# Interface variants of a minibinder against cyclic pyranopterin monophosphate synthase

The starting design was a helical minibinder of 94 residues, modelled against cyclic pyranopterin monophosphate synthase. Its third and fourth helices lay against a target helix and a neighbouring strand and loop. All structures and effects on binding were computed, not measured, with mutants compared by a model's score for the interface.

Target sequence: MTSNLTHLNEKGEAHMVDVGGKAVTKRTARARSYVNMTAETLAVVANGDVAKGDVFATARIAGIQAAKKCADLIPLCHPLMLTRVTVDITIEANANRLCIEAQCELDGKTGVEMEALTACSVAALTVYDMCKALDKGIVISDTRLISKTGGKSGDWFYSE

Starting binder sequence: GPSPRTQFIMMLLEKLINMLEKAKAEGKTSAKSVVETLEKALKEFQEEYAKQLDKKLSNTLETIVAILVGRVEQRGASIEEIIGITEKIYKMLQ

The two are predicted to dock like this:
């Protein structure tokens, strides 16, 4: 016989779906770090003939893996299911440095700025490790968040 | 021995050293003169070896010269310092 249909929403189920679906957004974050080195070391790195192998490829992989392991490194970070991680390393020749940028993305309720910061930081440390025999004076500097998007408080962008 | 690509880089470095030593002997040691010498050497090298230089190698040569230019423009390196840096890069690539 008839059930208690009066407890249904307009389509019978909207109340439960609305509660479950409201908090998930696409979240992005981008971070940057600089690796400063001597002209001599940077020229050798630019040639790609560093004795320890391909500096850029190794550092890129290290950064990507570090983003995925961020909760293992930063005690108050929760494990997150990242949908995309990129690490790009470019030579800023006139400034005698490398620029490392990391971007992390997910669909979820939590921002990914720590994952991006960890990625570029570990990539920078990997560059140091691979180049330290050539240049013990390498300086990692200006590690910072560049942007975050998709949070309820709105987007944030670094400006001068 | 060095790869064919590294050999081209070493050839550019030799050209840079030769042209910088000539500029030094001629008293052309201002920052502007050193930058012009570095850029002229690169342009002449790329024109001379245009058929042998692929895009990636040509970009590497440009990057190396830009690193040296940056030492002059950003850090005030003397012509003697630039010659020394160039010689050190050459030795590190051998």
């Amino acid at each position: 016989m008839t059930s208690n249909l009066t407890h249904l929403n307009e389509k019978g189920e909207a109340h439960m779906v609305d509660v479950g679906g409201k908090a998930v957004t696409k979240r992005t974050a981008r971070a940057r770090s600089y690796v400063n080195m001597t002209a001599e070391t940077l020229a050798v790195v630019a040639n790609g003939d560093v004795a320890k192998g391909d500096v850029f490829a190794t550092a890129r992989i290290a950064g990507i893996q570090a983003a995925k392991k961020c909760a293992d490194l930063i005690p108050l970070c929760h494990p997150l299911m990242l949908t995309r991680v990129t690490v790009d390393i470019t030579i800023e020749a006139n400034a005698n440095r490398l620029c490392i940028e990391a971007q992390c993305e997910l669909d979820g309720k939590t921002g990914v700025e720590m994952e991006a910061l960890t990625a570029c930081s570990v990539a920078a440390l990997t560059v140091y490790d691979m180049c330290k025999a050539l240049d013990k004076g390498i300086v990692i500097s200006d590690t910072r968040l560049i942007s975050k998007t998709g949070g309820k408080s709105g987007d944030w962008f670094y400006s001068e | 021995g060095p790869s064919p690509r590294t050999q081209f880089i070493m050839m550019l470095l030799e050209k840079l050293i030769n042209m910088l030593e000539k500029a030094k002997a001629e008293g052309k040691t201002s920052a502007k003169s050193v930058v012009e010498t570095l850029e002229k050497a690169l342009k002449e090298f790329q024109e001379e070896y245009a058929k042998q230089l692929d895009k990636k190698l040509s970009n590497t040569l440009e990057t190396i010269v830009a690193i040296l230019v940056g030492r002059v423009e950003q850090r005030g390196a003397s012509i003697e310092e630039i010659i020394g840096i160039t010689e050190k890069i050459y030795k590190m690539l051998q």

On binder helix 3, Ile67 sat among target Ala39, Leu42, Ala43 and Ala93, flanked by Thr63 against target Ile91 and Arg71 against target Ala39 and Asn96. On helix 4, Ile85, Lys88, Ile89 and Met92 gathered around target Glu40. Ile9, on helix 1, met target Asn47.

## The hydrophobic centre and the surface around target Glu40

The replacement I67Y gave a large predicted loss relative to the starting design, which served as the first baseline. The mutant could not be placed on the target with confidence. Tyrosine's bulky, hydroxyl-bearing ring may have fitted poorly into the aliphatic patch that isoleucine had occupied.

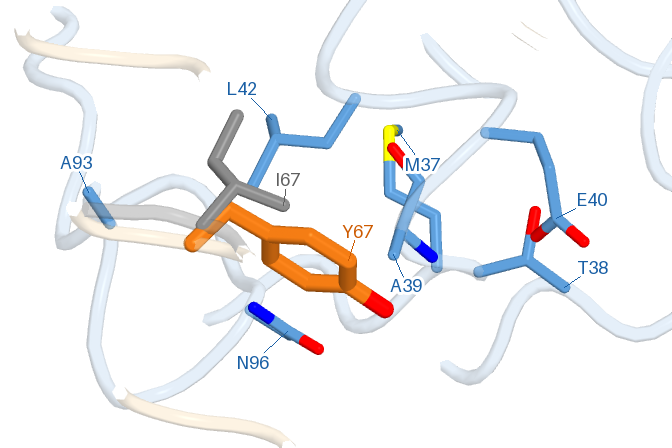
I67Y, laid onto the baseline pose near target Ala39, Leu42 and Ala93, with the old side chain gray, the new one orange and target residues blue. Only one of the repeated predictions is pictured each time, with dashes for its possible hydrogen bonds; only those that persist from model to model count as bonds in the text.

A mutant combining A66L, I89R and M92R was expected to be a much weaker binder. Binder Ile89 and Met92 had both touched target Glu40, but together they also covered nonpolar Ala43, Val44 and Leu134, where burying arginines would probably be costly. No reliable pose emerged, and the three effects could not be separated.

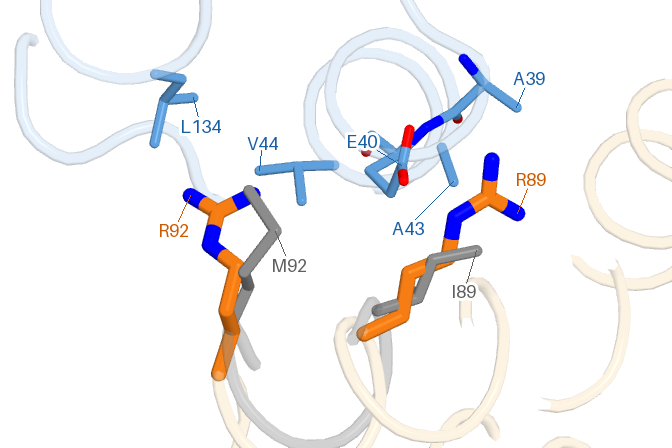
M92R and I89R, superimposed on the baseline pose beside target Glu40, Ala43, Val44 and Leu134.

Together, E73Y, R75H and M92L were predicted to stabilize the complex, and this mutant became the baseline. Leu92 kept target Glu40 and Val44 but no longer reached Leu134, while Tyr73 made no persistent contact and His75 only grazed target Asn96. Elsewhere, binder Thr60 met target Asn47, Thr63 met Ala46, and Ile85 left Glu40. These shifts did not reveal which replacement helped.

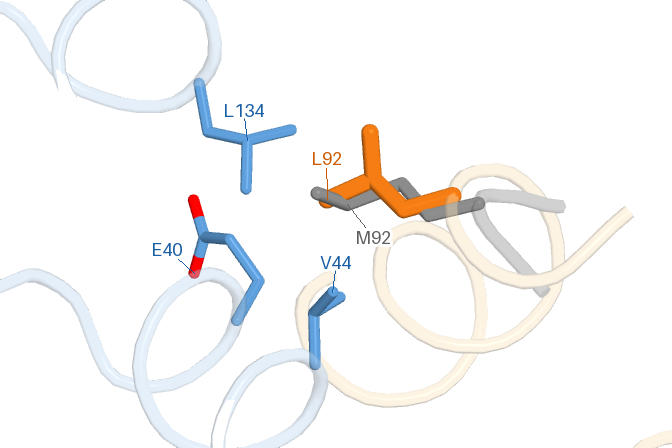
M92L beside target Glu40, Val44 and Leu134.

Pairing T6N with L92F was predicted to diminish binding sharply. Binder Thr6 had hydrogen-bonded to target Asn47 and Asp49, whereas asparagine held only Asn47. Phe92 reached target Leu134, but binder Thr63 and Leu93 lost their respective contacts with Ala46 and Asn47. The missing hydrogen bond, the rigid ring or both could have been responsible.

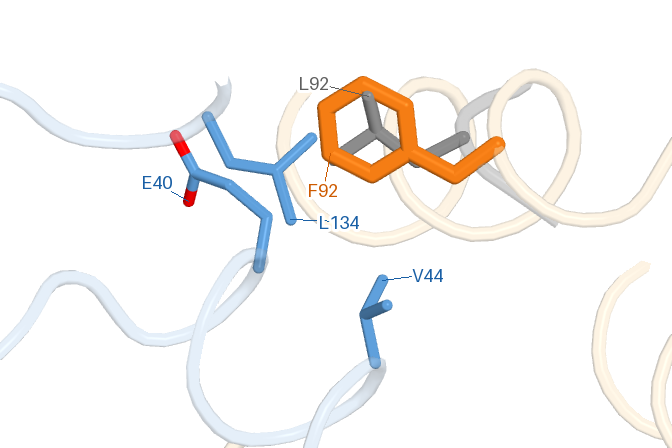
L92F with target Glu40, Val44 and Leu134.

K88R with L92M produced a predicted gain, and both were carried forward. In the baseline, Lys88 had only rested against target Glu40; arginine also formed a salt bridge with it. The restored Met92 again reached target Leu134, and binder Ile85 returned to Glu40. Charge pairing and a longer, flexible nonpolar side chain were both plausible contributors.

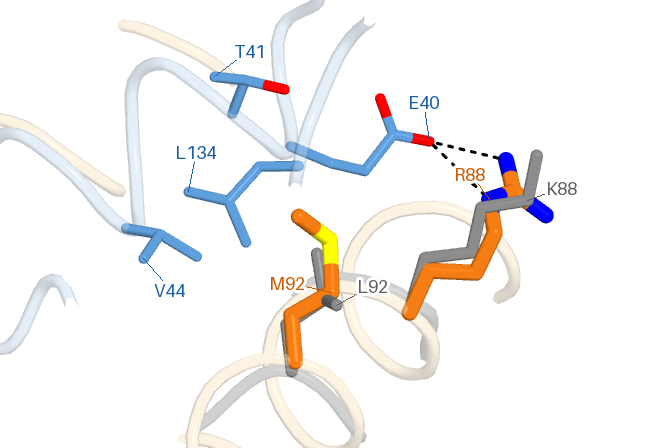
L92M and K88R facing target Glu40, Thr41, Val44 and Leu134.

## Helix 3 and its surroundings

The mutant carrying T6S, R71K and Q74N was inferior to the baseline by the score. Ser6 preserved the hydrogen bonds to target Asn47 and Asp49, Lys71 stayed against target Ala39, and Asn74 bonded to the backbone of target Asn94, which glutamine had only brushed. The contacts therefore did not explain the loss.

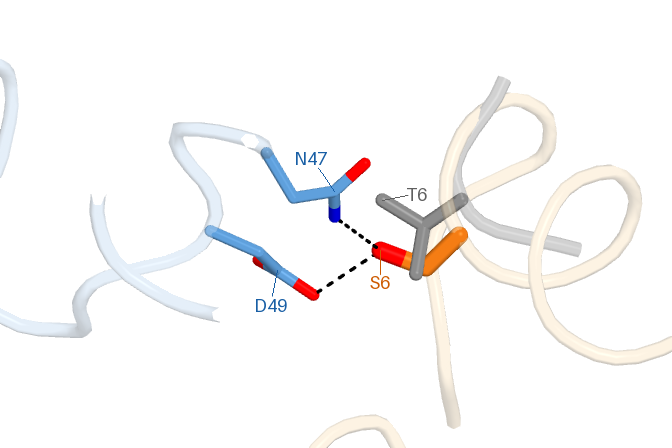
T6S next to target Asn47 and Asp49.

A large predicted loss followed A66V, R71I and I85V. In the baseline, Ala66 had skimmed target Ala93 and Asn94, Arg71 had lain against Ala39, and Ile85 against Glu40. Two more β-branched residues may have strained helix 3 or crowded the target loop, but the mutant's placement was too uncertain to show a cause.

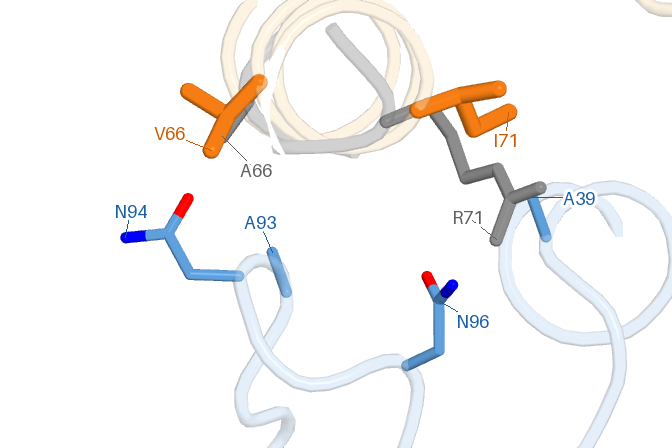
R71I and A66V near target Ala39, Ala93, Asn94 and Asn96.

On its own, I67M was predicted to destabilize the complex severely. Isoleucine's seat among target Ala39, Leu42, Ala43 and Ala93 gave way to an uncertain binding mode. Because methionine is also nonpolar, the result suggested that this patch needed a particular shape as well as hydrophobicity.

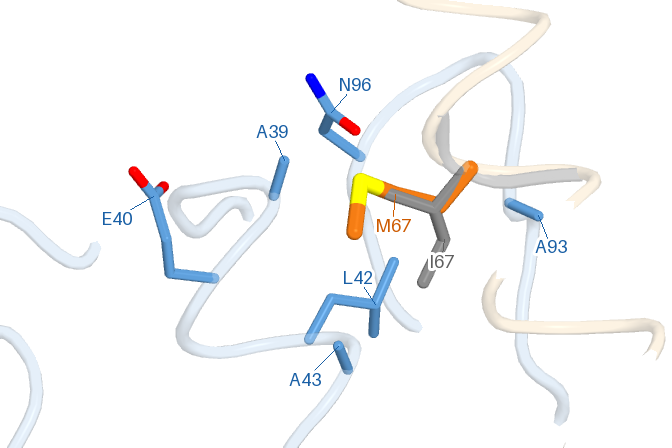
I67M, overlaid on the baseline pose among target Ala39, Leu42, Ala43 and Ala93.

The combination of A66R, I67L and I89L was far inferior by the score. It altered two isoleucines that shared target Ala43 and put a long, charged side chain beside the target loop. With no dependable model of the complex, the loss could not be traced to particular contacts.

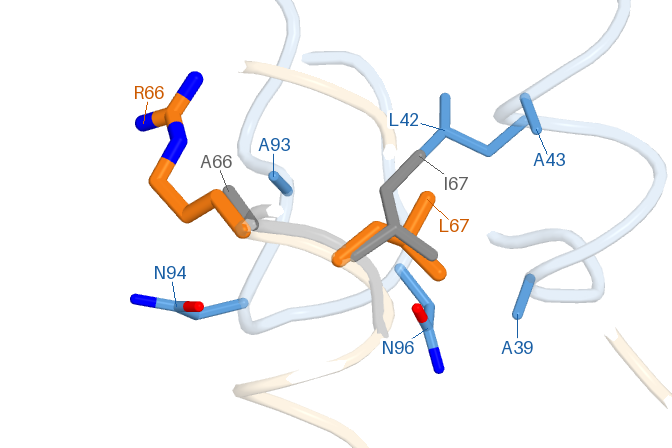
I67L and A66R, laid onto the baseline pose near target Ala39, Ala43, Ala93 and Asn94.

I67L alone was also expected to give a much weaker binder. Leucine retained target Leu42, Ala43 and Ala93 and made a backbone hydrogen bond to Asn96, but lost Ala39. Binder Ile9 and Thr60 gained packing against target Asn47 and Ala46, respectively, while Thr63 and Arg88 lost theirs against Ala46 and Glu40. Moving one methyl branch apparently disturbed the wider fit, which could also account for the preceding mutant.

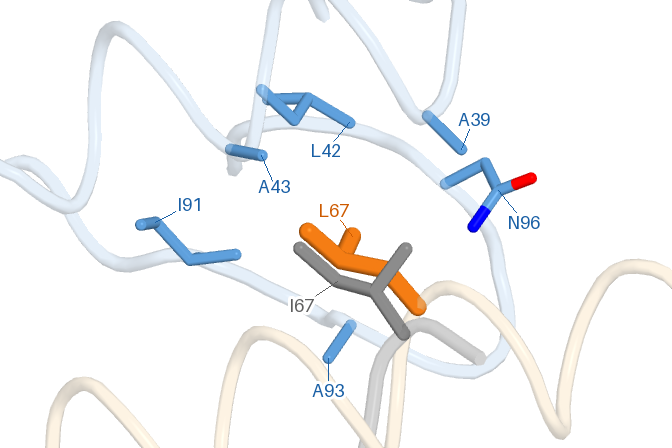
I67L among target Ala39, Leu42, Ala43, Ala93 and Asn96.

## The polar edges at target Asn96 and Asn47

R71N together with H75R was predicted to boost binding, and the pair entered the baseline. Position 71 exchanged its contact with target Ala39 for a hydrogen bond to Asn96. The restored Arg75 lay against Asn96 and bonded to the backbone of target Ala95, while binder Ile85 shifted from Glu40 to Ala39. An amide and a long hydrogen-bond donor seemed to suit this polar edge, although neither was tested alone.

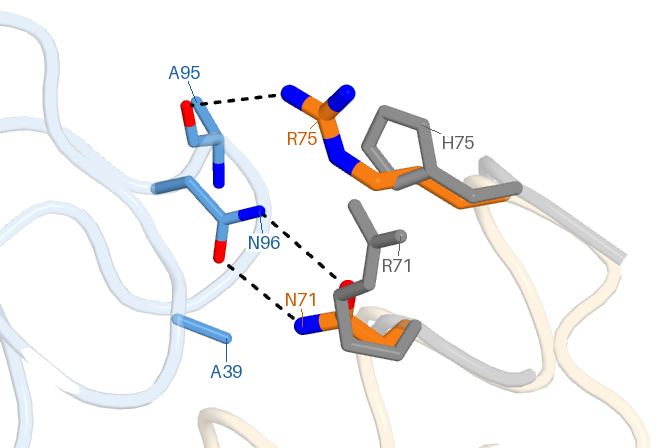
R71N and H75R beside target Ala39, Ala95 and Asn96.

The single replacement I9T was superior by the score and was retained. Isoleucine had made only marginal contact with target Asn47, whereas threonine both packed against it and hydrogen-bonded to it. A small side chain with a hydroxyl was probably a better partner for this polar residue. Binder Ile85 also regained target Glu40, and Thr63 lost Ala46.

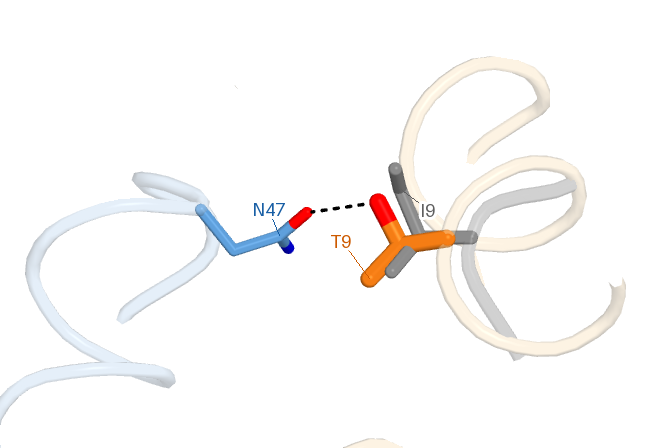
I9T next to target Asn47.

T9S with R75M left predicted binding essentially unchanged, so the baseline stood. Ser9 kept the hydrogen bond to target Asn47 without the packing, and Met75 lay against target Ala95 and Asn96 without the backbone bond. Binder Ile85 left Glu40. A new hydrogen bond from binder Arg5 to the Asn47 backbone may have offset these losses.

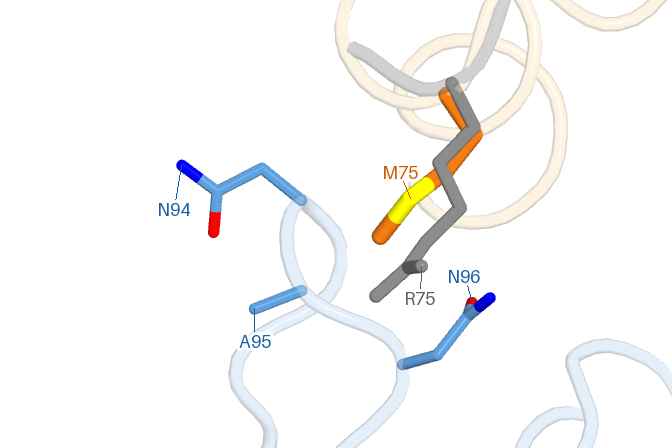
R75M alongside target Asn94, Ala95 and Asn96.

## The target helix and its flanks

Introducing S3Y, A66Y and I85R led to a predicted loss. Arg85 formed a salt bridge with target Glu40 but gave up isoleucine's contact with Ala39. Tyr3 had no stable partner, and Tyr66 scarcely reached target Ala93. Since binder Arg88 already paired with Glu40, a second charge may have been worth less than the lost packing, though the tyrosines could also have contributed.

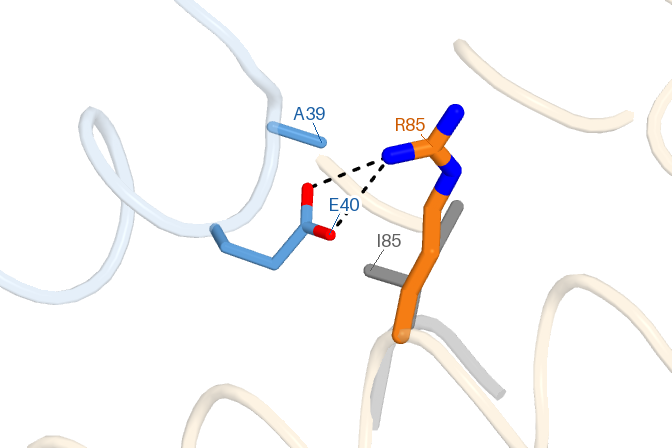
I85R facing target Ala39 and Glu40.

The mutant with T60I, N71L and I89W was predicted to destabilize the complex greatly. It removed polar side chains facing target Asn47 and Asn96 and put a large indole where isoleucine had fitted against Glu40 and Ala43. Crowding and the loss of the Asn71 hydrogen bond were both possible causes, but no trustworthy pose was obtained.

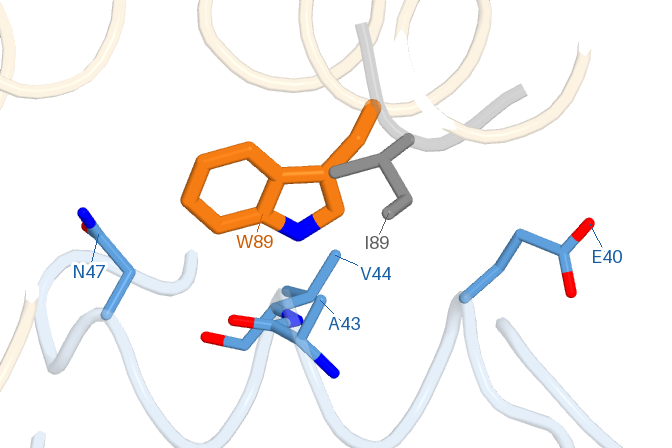
I89W near target Glu40, Ala43, Val44 and Asn47.

T6R and R75Q together were about neutral by the score and were not kept. Arg6 traded threonine's hydrogen bonds to target Asn47 and Asp49 for a salt bridge with Asp49, while Gln75 only brushed the target from Asn94 to Asn96. Binder Ile64 gained Asn47, Leu93 moved from Asn47 to Asp49, and Ile85 lost Glu40. These changes may have roughly cancelled.

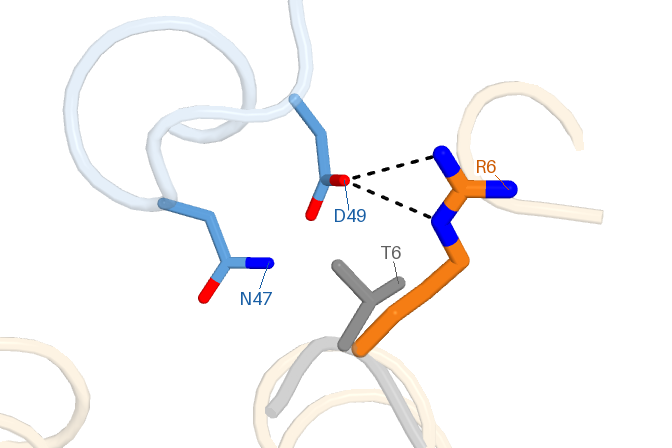
T6R beside target Asn47 and Asp49.

T63I made no appreciable difference to predicted binding, and threonine stayed. Both side chains rested against target Ile91, suggesting that this contact neither required a hydroxyl nor benefited from extra nonpolar bulk.

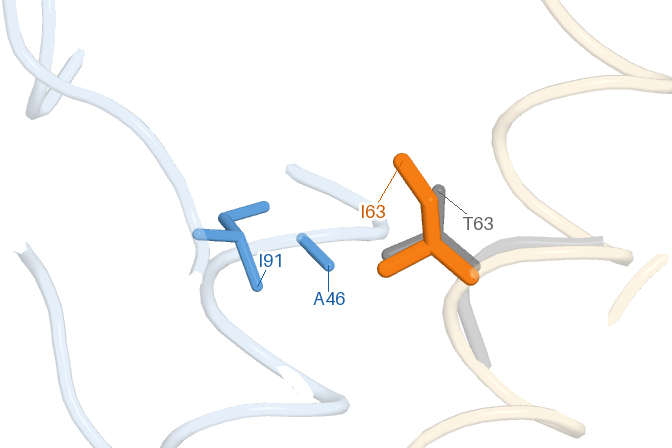
T63I with target Ala46 and Ile91.

## The whole interface

The best design overall was the baseline established by I9T. It differed from the start by I9T, R71N, E73Y and K88R, with Arg75 and Met92 having been replaced and later restored. Its interface was modelled with confidence, and it was expected to be a much stronger binder than the starting design.

Final binder sequence: GPSPRTQFTMMLLEKLINMLEKAKAEGKTSAKSVVETLEKALKEFQEEYAKQLDKKLSNTLETIVAILVGNVYQRGASIEEIIGITERIYKMLQ

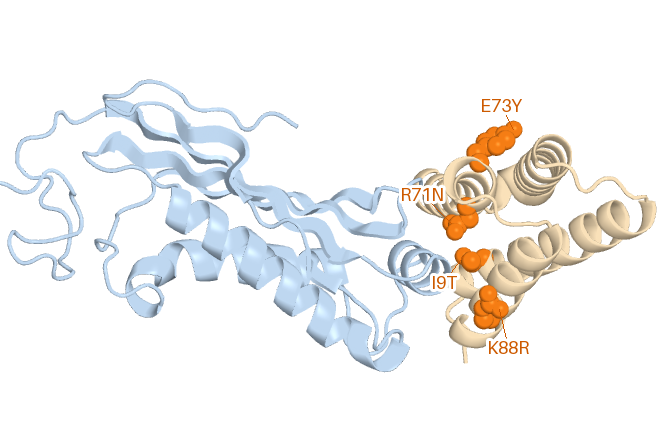
The final complex, with the target pale blue, the binder pale orange and side chains that differ from the start shown as orange spheres.

At the centre, the predictions favored isoleucine at binder position 67, seated among target Ala39, Leu42, Ala43 and Ala93. Beside it, they favored nonpolar Ile85, Ile89 and Met92 along the target helix, with Met92 extending to target Leu134 and Arg88 pairing with target Glu40. These helix 4 preferences rested on combined replacements and were less certain.

At the edges, the predictions favored hydrogen-bonding side chains: binder Thr9 for target Asn47 and, as a pair, binder Asn71 and Arg75 for target Asn96 and Ala95. Binder Thr6 served target Asn47 and Asp49. There was some latitude here, as position 63 accepted isoleucine and positions 6, 9 and 75 tolerated certain paired replacements. The clearest changes to avoid were tyrosine, methionine and even leucine at position 67. Larger residues at 66, arginine at 85, 89 or 92, and aromatic rings at 89 or 92 also appeared only in mutants predicted to bind more weakly, though always alongside other replacements.